# Design review: a minibinder for a Rokubacteria PEGA domain-containing protein

The starting design was an 81-residue minibinder of helices and strands, set against the strands and loops of a PEGA domain-containing protein from unclassified Candidatus Rokubacteria.

Target sequence, possibly a single domain: MAGYLRVVLRDAAGLDVPGGRILLDGDDHGATPDTIEATLGDHRLAVTCLDRTVEPESRHVYVVACRPENAPVKRFTAA

Starting design: EKYIIINKKQADVFIEMALKNGISREEAEIIFRAYMDDDEEFAVMFDEEKKAFYIYPAGENPDEKDAPIIDPEEIRALLNQ

Predicted structure:
Amino acid sequence: MAGYLRVVLRDAAGLDVPGGRILLDGDDHGATPDTIEATLGDHRLAVTCLDRTVEPESRHVYVVACRPENAPVKRFTAA
Amino acid sequence: EKYIIINKKQADVFIEMALKNGISREEAEIIFRAYMDDDEEFAVMFDEEKKAFYIYPAGENPDEKDAPIIDPEEIRALLNQ
């Protein structure tokens, strides 16, 4: 069974920030915002953005089986 | 329709809400672990018509129509495997 995570990068006002890259266990999984597939269990999730500081640096996430439309939302903020 | 705002230190608040709506403690604990993050607040609501949770990071636009709806039946099926 597959799990999913919806990964978003926001500014302080809550607006999408362009240029975010999704890192799942250190591997590039594409641009934010997106819903990505992940294996079940524990992962380390991060978002990077050129010339921006992203908080938090990473998140520990626990992935369970779900439909993509039901994926947990994991928010990162660009400072 | 009412949201509560909770963080990851408030598992007991989430569990109580789940139990009041017929969701087992075991299912609720799995949902909480999967959907809540450290150092983050979440808007949480149980939709009685759909029998499902909405869980979304707090302070964002609450009218996003594709906000995730957590269906306990999917979690329950996983637990029964």
């Amino acid at each position: 069974m597959a799990g999913y995570l919806r990964v978003v990068l926001r500014d302080a006002a809550g607006l999408d920030v362009p240029g975010g890259r999704i890192l799942l266990d250190g591997d590039d999984h594409g641009a934010t915002p997106d819903t990505i597939e992940a294996t079940l269990g524990d992962h380390r999730l991060a978002v990077t953005c050129l010339d921006r500081t992203v908080e938090p640096e990473s998140r520990h996430v626990y992935v369970v089986a779900c439909r993509p439309e039901n994926a947990p939302v994991k928010r990162f903020t660009a400072a | 329709e009412k949201y509560i705002i909770i963080n990851k230190k408030q598992a007991d608040v989430f569990i109580e809400m789940a139990l009041k709506n017929g969701i087992s403690r075991e299912e609720a604990e799995i949902i909480f672990r999967a959907y809540m993050d450290d150092d983050e607040e979440f808007a949480v609501m149980f939709d009685e018509e759909k029998k499902a949770f909405y869980i979304y990071p707090a302070g964002e636009n609450p009218d996003e129509k594709d906000a995730p709806i957590i269906d306990p039946e999917e979690i329950r099926a996983l637990l029964n495997q």

On the binder's second helix, R33, A34 and Y35 rested against target Y62, V64 and P72, respectively. Binder D37, E40 and E60 formed salt bridges with a basic surface comprising target K74, R59, R75 and R10. Binder Y56, P57 and P68 lay against target V73, and binder E74 hydrogen-bonded to target N70.

All structures and outcomes here are computed predictions, plausible but untested by experiment. Each round mutated the best design so far, called the parent sequence.

## Round 1: D38→Y + E41→M + L78→V

D38→Y + E41→M + L78→V ranked far worse than the starting design. Binder loop residue D38 had made a backbone hydrogen bond to target R59, whereas tyrosine only leaned against it. The other mutations removed faint contacts with target R75 and A65, and packing loosened at target V73, K74 and R75. Removing two acids beside a basic surface may have been costly, although no mutation was tested alone.

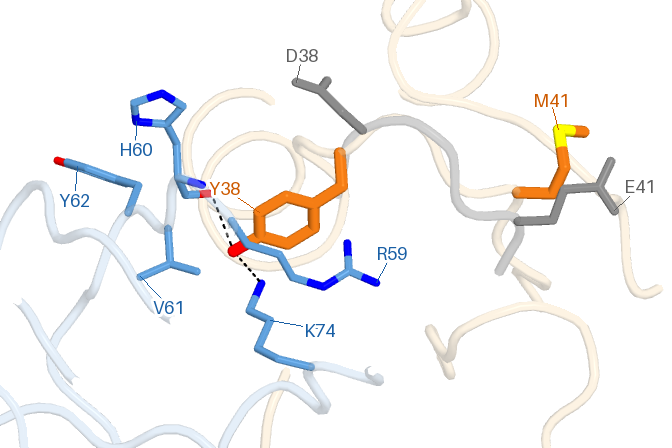
D38→Y and E41→M near target R59, Y62 and K74, with old side chains gray, new ones orange and target residues blue. In every panel, a dashed line is a polar contact in that particular model; the text counts only contacts that most of the models share.

## Round 2: D37→P

D37→P was inferior to the parent sequence by the score. The loop aspartate had lain against target R59 and K74, forming a salt bridge with the lysine. Proline held neither contact, and neighboring binder D38 lost its backbone hydrogen bond to target R59. The missing charge probably mattered, perhaps along with proline's restricted backbone.

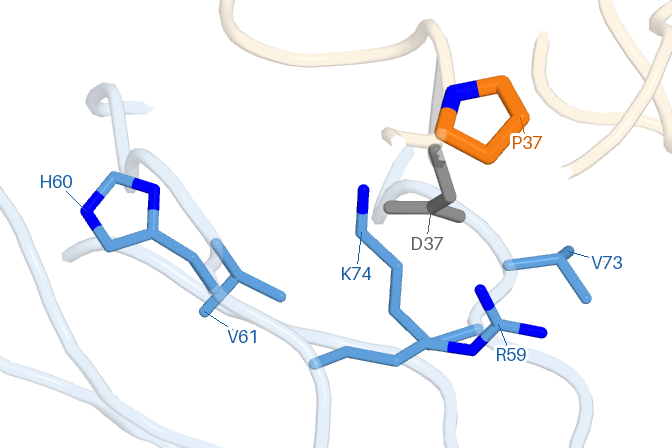
D37→P beside target R59 and K74.

## Round 3: D66→E + I69→K + E74→P

D66→E + I69→K + E74→P left the ranking about level and was not kept. In the binder's third helix, proline gave up the hydrogen bond to target N70 and merely grazed target M1 and A65. The two loop positions had little target contact before or after. That hydrogen bond seemed dispensable in this parent sequence, unless the accompanying mutations compensated.

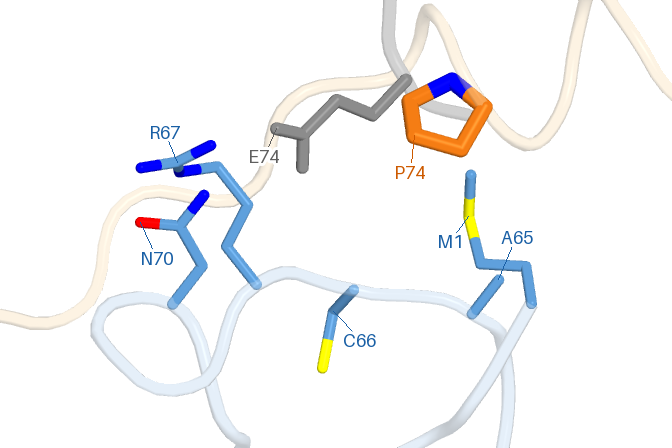
E74→P near target M1, A65 and N70.

## Round 4: D66→T

D66→T ranked better and entered the parent sequence. Both side chains only brushed target E69 from a binder loop. A neutral threonine may have eased repulsion from that glutamate, but the contacts offered no clear explanation: binder Y56 and P68 actually lost packing against target V73 and N70.

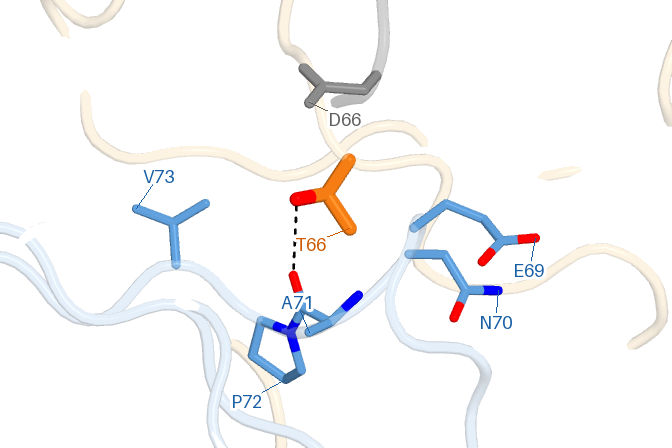
D66→T near target E69 and N70, with the old binder laid onto the new pose.

## Round 5: K9→N

K9→N was expected to hurt relative to the new parent sequence. Neither lysine nor asparagine at this binder loop position touched the target consistently, so the interface did not account for the decline.

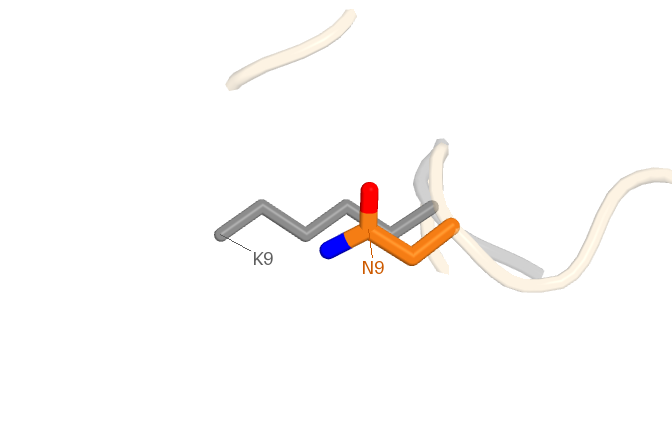
K9→N, with no target residue close enough to draw.

## Round 6: N7→D

With N7→D, the ranking was essentially unchanged, and the parent sequence stayed. This loop position made no lasting target contact in either form. Elsewhere, binder K65 approached the similarly charged target R6 without an evident net penalty.

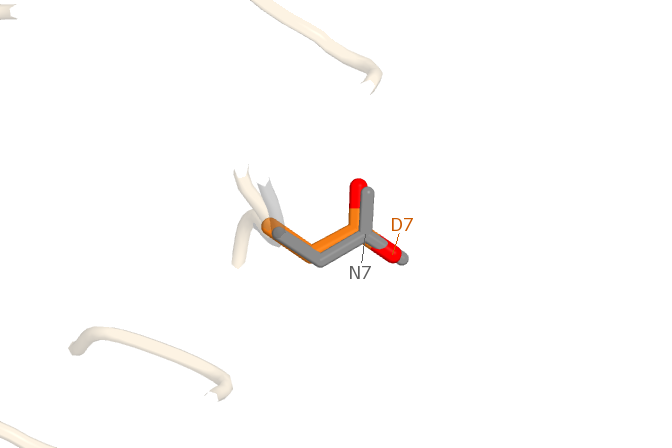
N7→D, with no target residue within drawing range.

## Round 7: F42→Q + T66→D + A77→E

By the score, F42→Q + T66→D + A77→E was far inferior. Binder positions 42 and 66 lost glancing contacts with target V73 and E69, while position 77 remained out of contact. Binder D37 gained a salt bridge to target R59 but stopped packing against target K74, and binder D38 lost its backbone hydrogen bond. Undoing round 4 may have contributed, as may replacing an aromatic strand residue that could support the fold.

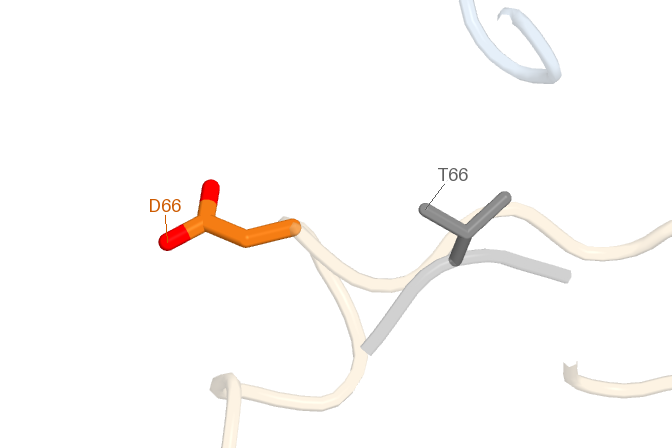
T66→D, with the old binder laid onto the new pose and no target residue near enough to show.

## Round 8: Y35→M

Y35→M ranked worse. From the second helix, tyrosine had both covered target P72 and hydrogen-bonded to the backbone of target N70. Methionine preserved the packing but had no hydroxyl for the bond. New packing by binder P68 and I70 did not rescue the design, suggesting that this site rewarded more than hydrophobic bulk.

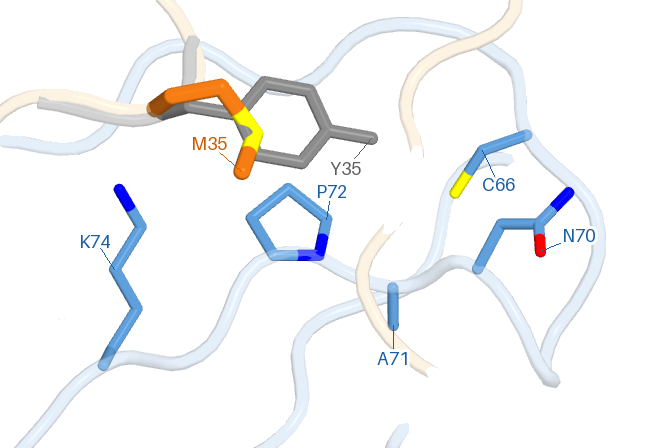
Y35→M beside target N70 and P72.

## Round 9: D37→W

D37→W was expected to hurt. Despite its size, tryptophan found no stable contact to replace those of aspartate with target R59 and K74. Binder D38 exchanged its backbone hydrogen bond to target R59 for a salt bridge. Two very different replacements had now lost ground at position 37, pointing to the missing carboxylate as a shared cause.

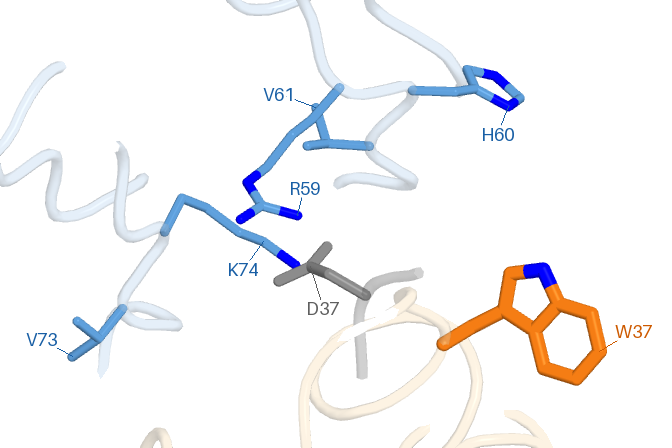
D37→W near target R59 and K74.

## Round 10: Y35→I + A58→Y + L78→F

Y35→I + A58→Y + L78→F ranked far worse. The variant could not be placed reliably on the target, so its contacts were unknown. In the parent sequence, binder Y35 had bonded to target N70, binder A58 had made a backbone hydrogen bond to target R75, and binder L78 had skimmed target A65. Losing the hydroxyl while adding bulk at two other sites may have spoiled the fit.

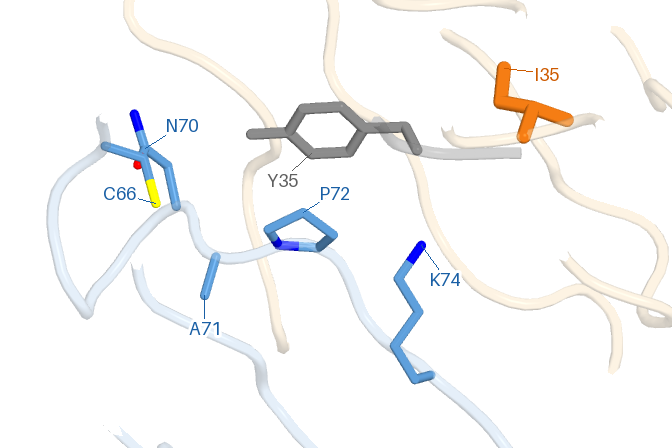
Y35→I near target N70 and P72, with the variant laid onto the earlier design's pose.

## Round 11: E60→Q

E60→Q proved inferior by the score. The loop glutamate had formed salt bridges with target R10 and R75, which glutamine scarcely reached. Because the two side chains are similar in size, charge was the likely difference. A new salt bridge from binder D63 to target R10 did not make up for it.

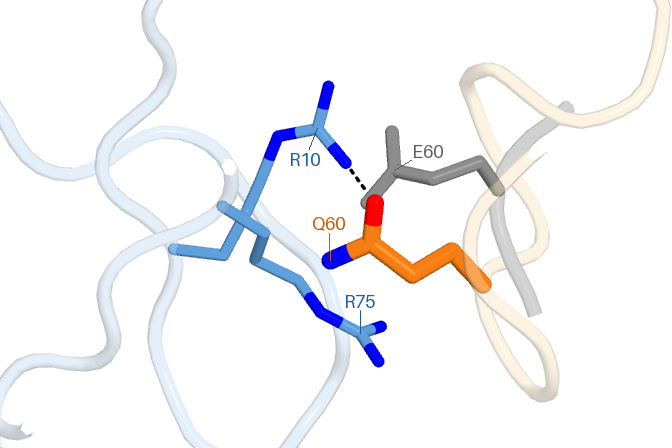
E60→Q with target R10 and R75.

## Round 12: I30→W

I30→W was expected to hurt substantially. This second-helix position had only marginal contact with target V64 before and after, and binder P68 and L78 even gained packing. The contacts left the loss unexplained, though the large ring may have strained the binder's own fold.

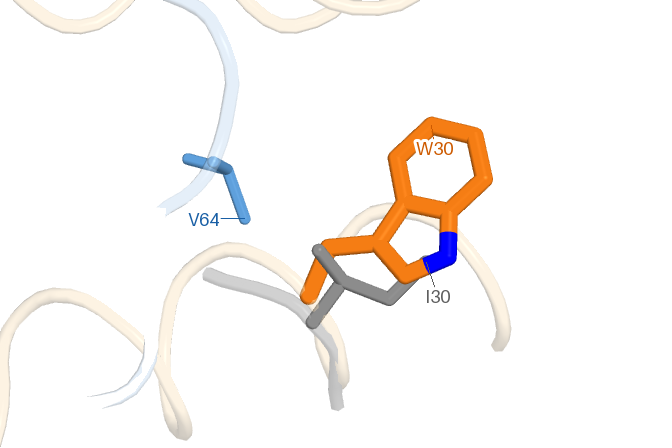
I30→W beside target V64.

## Round 13: E16→K + T66→D + L79→G

E16→K + T66→D + L79→G was superior by the score and became the parent sequence. The restored binder D66 now made a backbone hydrogen bond to target R6, where threonine had brushed target E69. Binder Y56 regained its hydrogen bond to target R10 and its packing against target V73, and binder E60 reached target G14.

Neither position 16, in the binder's first helix, nor position 79, near its C-terminus, held a target contact. Since threonine had earlier beaten aspartate at position 66, one or both may have acted indirectly, but their contributions were not separated.

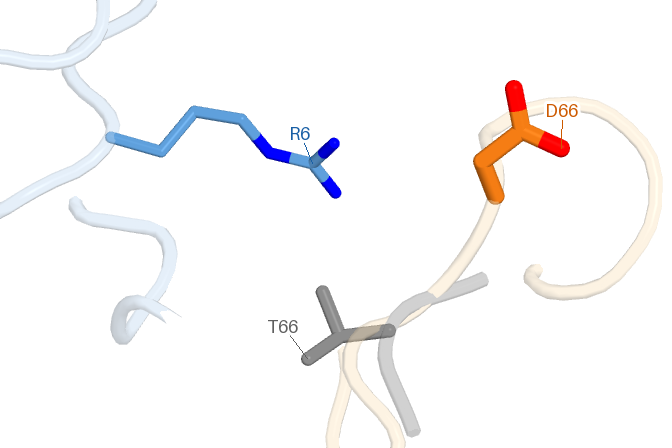
T66→D beside target R6, with the old binder laid onto the new pose.

## Round 14: D37→S + P68→V + E74→D

Against the updated parent sequence, D37→S + P68→V + E74→D ranked far worse. Serine lost the contacts with target R59 and K74, and valine kept target N70 but lost V73. The shorter acid at binder position 74 retained a salt bridge to target R67 and a hydrogen bond to target N70, but no longer packed against the arginine. The binder also shifted, its Y56 and P57 leaving target V73. The result fitted earlier losses at position 37 without isolating that cause.

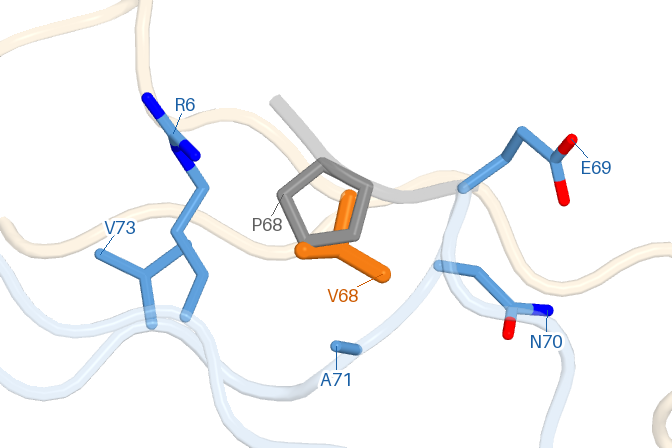
P68→V near target N70 and V73.

## Round 15: E74→R

On its own, E74→R was far inferior by the score. Glutamate had paired with target R67 and hydrogen-bonded to target N70. Arginine lost both interactions and put a positive charge against target R67, making repulsion a likely cause. Binder contacts with target R6, R10 and G14 also fell away. Proline had been tolerated here in round 3, but that parent sequence lacked the salt bridge.

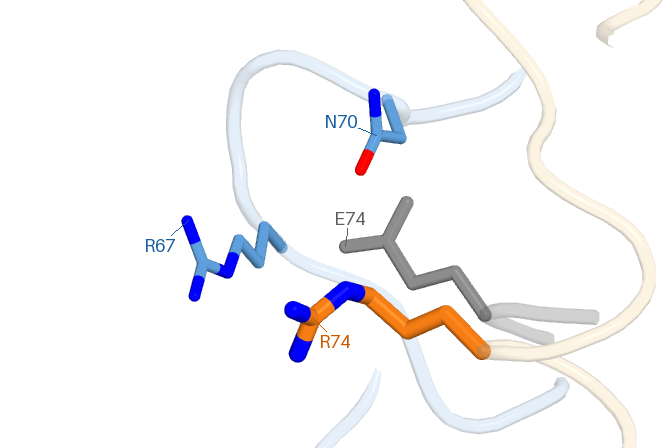
E74→R with target R67 and N70.

## Round 16: A34→G + E40→L + N80→V

A34→G + E40→L + N80→V was expected to hurt greatly. Glycine kept the backbone hydrogen bond to target K74 but lacked the methyl group that had met target V64. Leucine lay against target R75, giving up glutamate's salt bridges to it and to target R59. Valine lost asparagine's packing against target V64 and A65 and its bond to the latter's backbone. The pose moved, and any of these losses could have contributed.

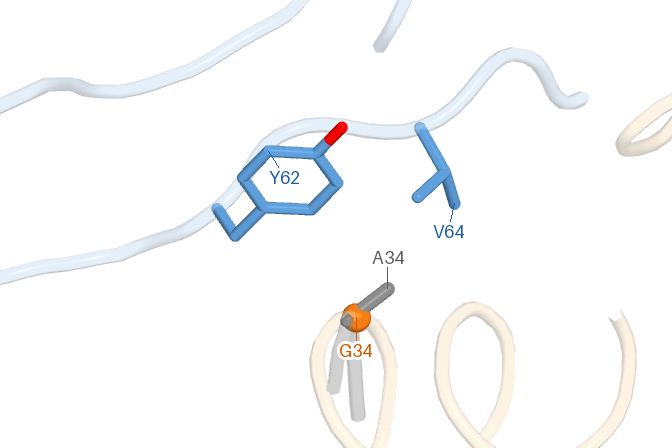
A34→G near target Y62 and V64.

## Round 17: A34→R

A34→R ranked far worse, and no dependable pose emerged. Alanine had sat against target V64 with its backbone bonded to target K74. Such a close approach probably left little room for arginine, whose charge would also suit the nearby lysine poorly.

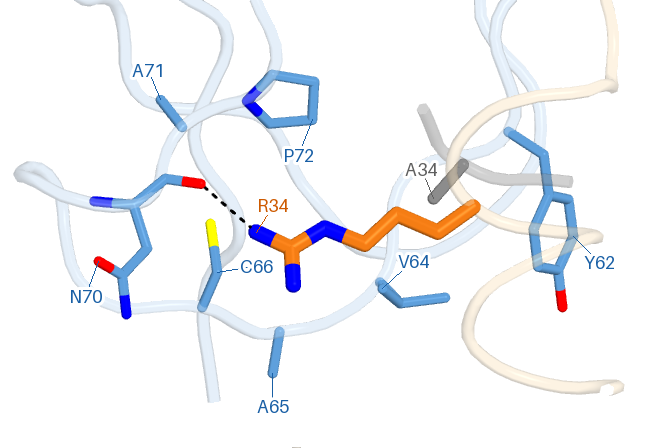
A34→R among target Y62, V64 and P72.

## Round 18: F42→Y + P57→R + I69→P

F42→Y + P57→R + I69→P came out far inferior by the score. In the binder's third strand, arginine kept proline's packing against target V73 and R75 and added a bond to the V73 backbone, but brought like charge beside R75. Flanking binder residues Y56 and A58 lost their hydrogen bonds to target R10 and R75. Positions 42 and 69 had little target contact, making arginine a plausible but unproven cause.

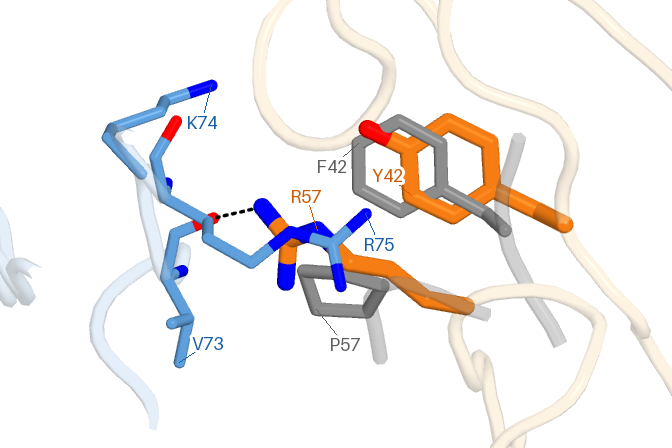
P57→R and F42→Y near target V73, K74 and R75.

## Round 19: I70→L + E74→R + L78→Q

I70→L + E74→R + L78→Q ranked far worse. Arginine again replaced the salt bridge to target R67 with like charge, although the hydrogen bond to target N70 survived. Binder L78 had nestled against target M1, A65 and C66, whereas glutamine met target V64 and A65. Binder position 70 lost only a faint contact. Round 15 suggested that the charge reversal could explain much of the decline.

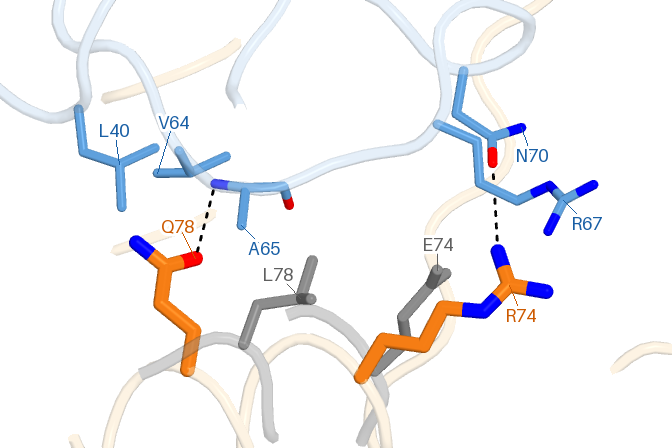
L78→Q and E74→R near target V64, A65, R67 and N70, with the old binder laid onto the new pose.

## The resulting design

The best design came from round 13. It ranked far better than the start and had a confidently predicted interface. Because position 66 had reverted, its net mutations were E16→K + L79→G, both outside the direct contacts.

Final sequence: EKYIIINKKQADVFIKMALKNGISREEAEIIFRAYMDDDEEFAVMFDEEKKAFYIYPAGENPDEKDAPIIDPEEIRALGNQ

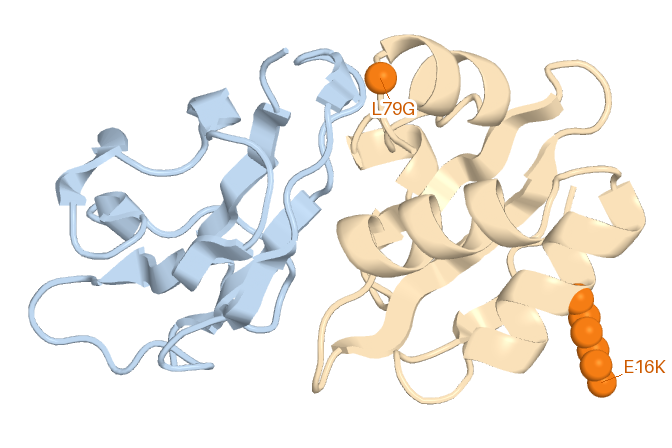
The final complex, with the target pale blue, the binder pale orange and side chains differing from the start as orange spheres.

## What this target wants from a binder

The predictions favored acids facing the target's basic residues. Single mutations supported binder D37 against target K74, binder E60 against target R10 and R75, and binder E74 against target R67. Binder E40, bridging target R59 and R75, fitted the pattern but was changed only in combination.

They also favored close packing: a small alanine at binder position 34 against target V64, and a tyrosine at 35 offering a ring to target P72 and a hydroxyl to target N70. Binder Y56, P57 and P68 around target V73, and binder L78 and N80 around target A65, extended the modelled interface, although their individual value was untested.

The predictions argued against neutralizing the interface acids, placing arginine beside target R67 or R75, and adding bulk at binder positions 30 and 34. Positions without target contacts also moved the ranking in both directions, so they could not be assumed free to change.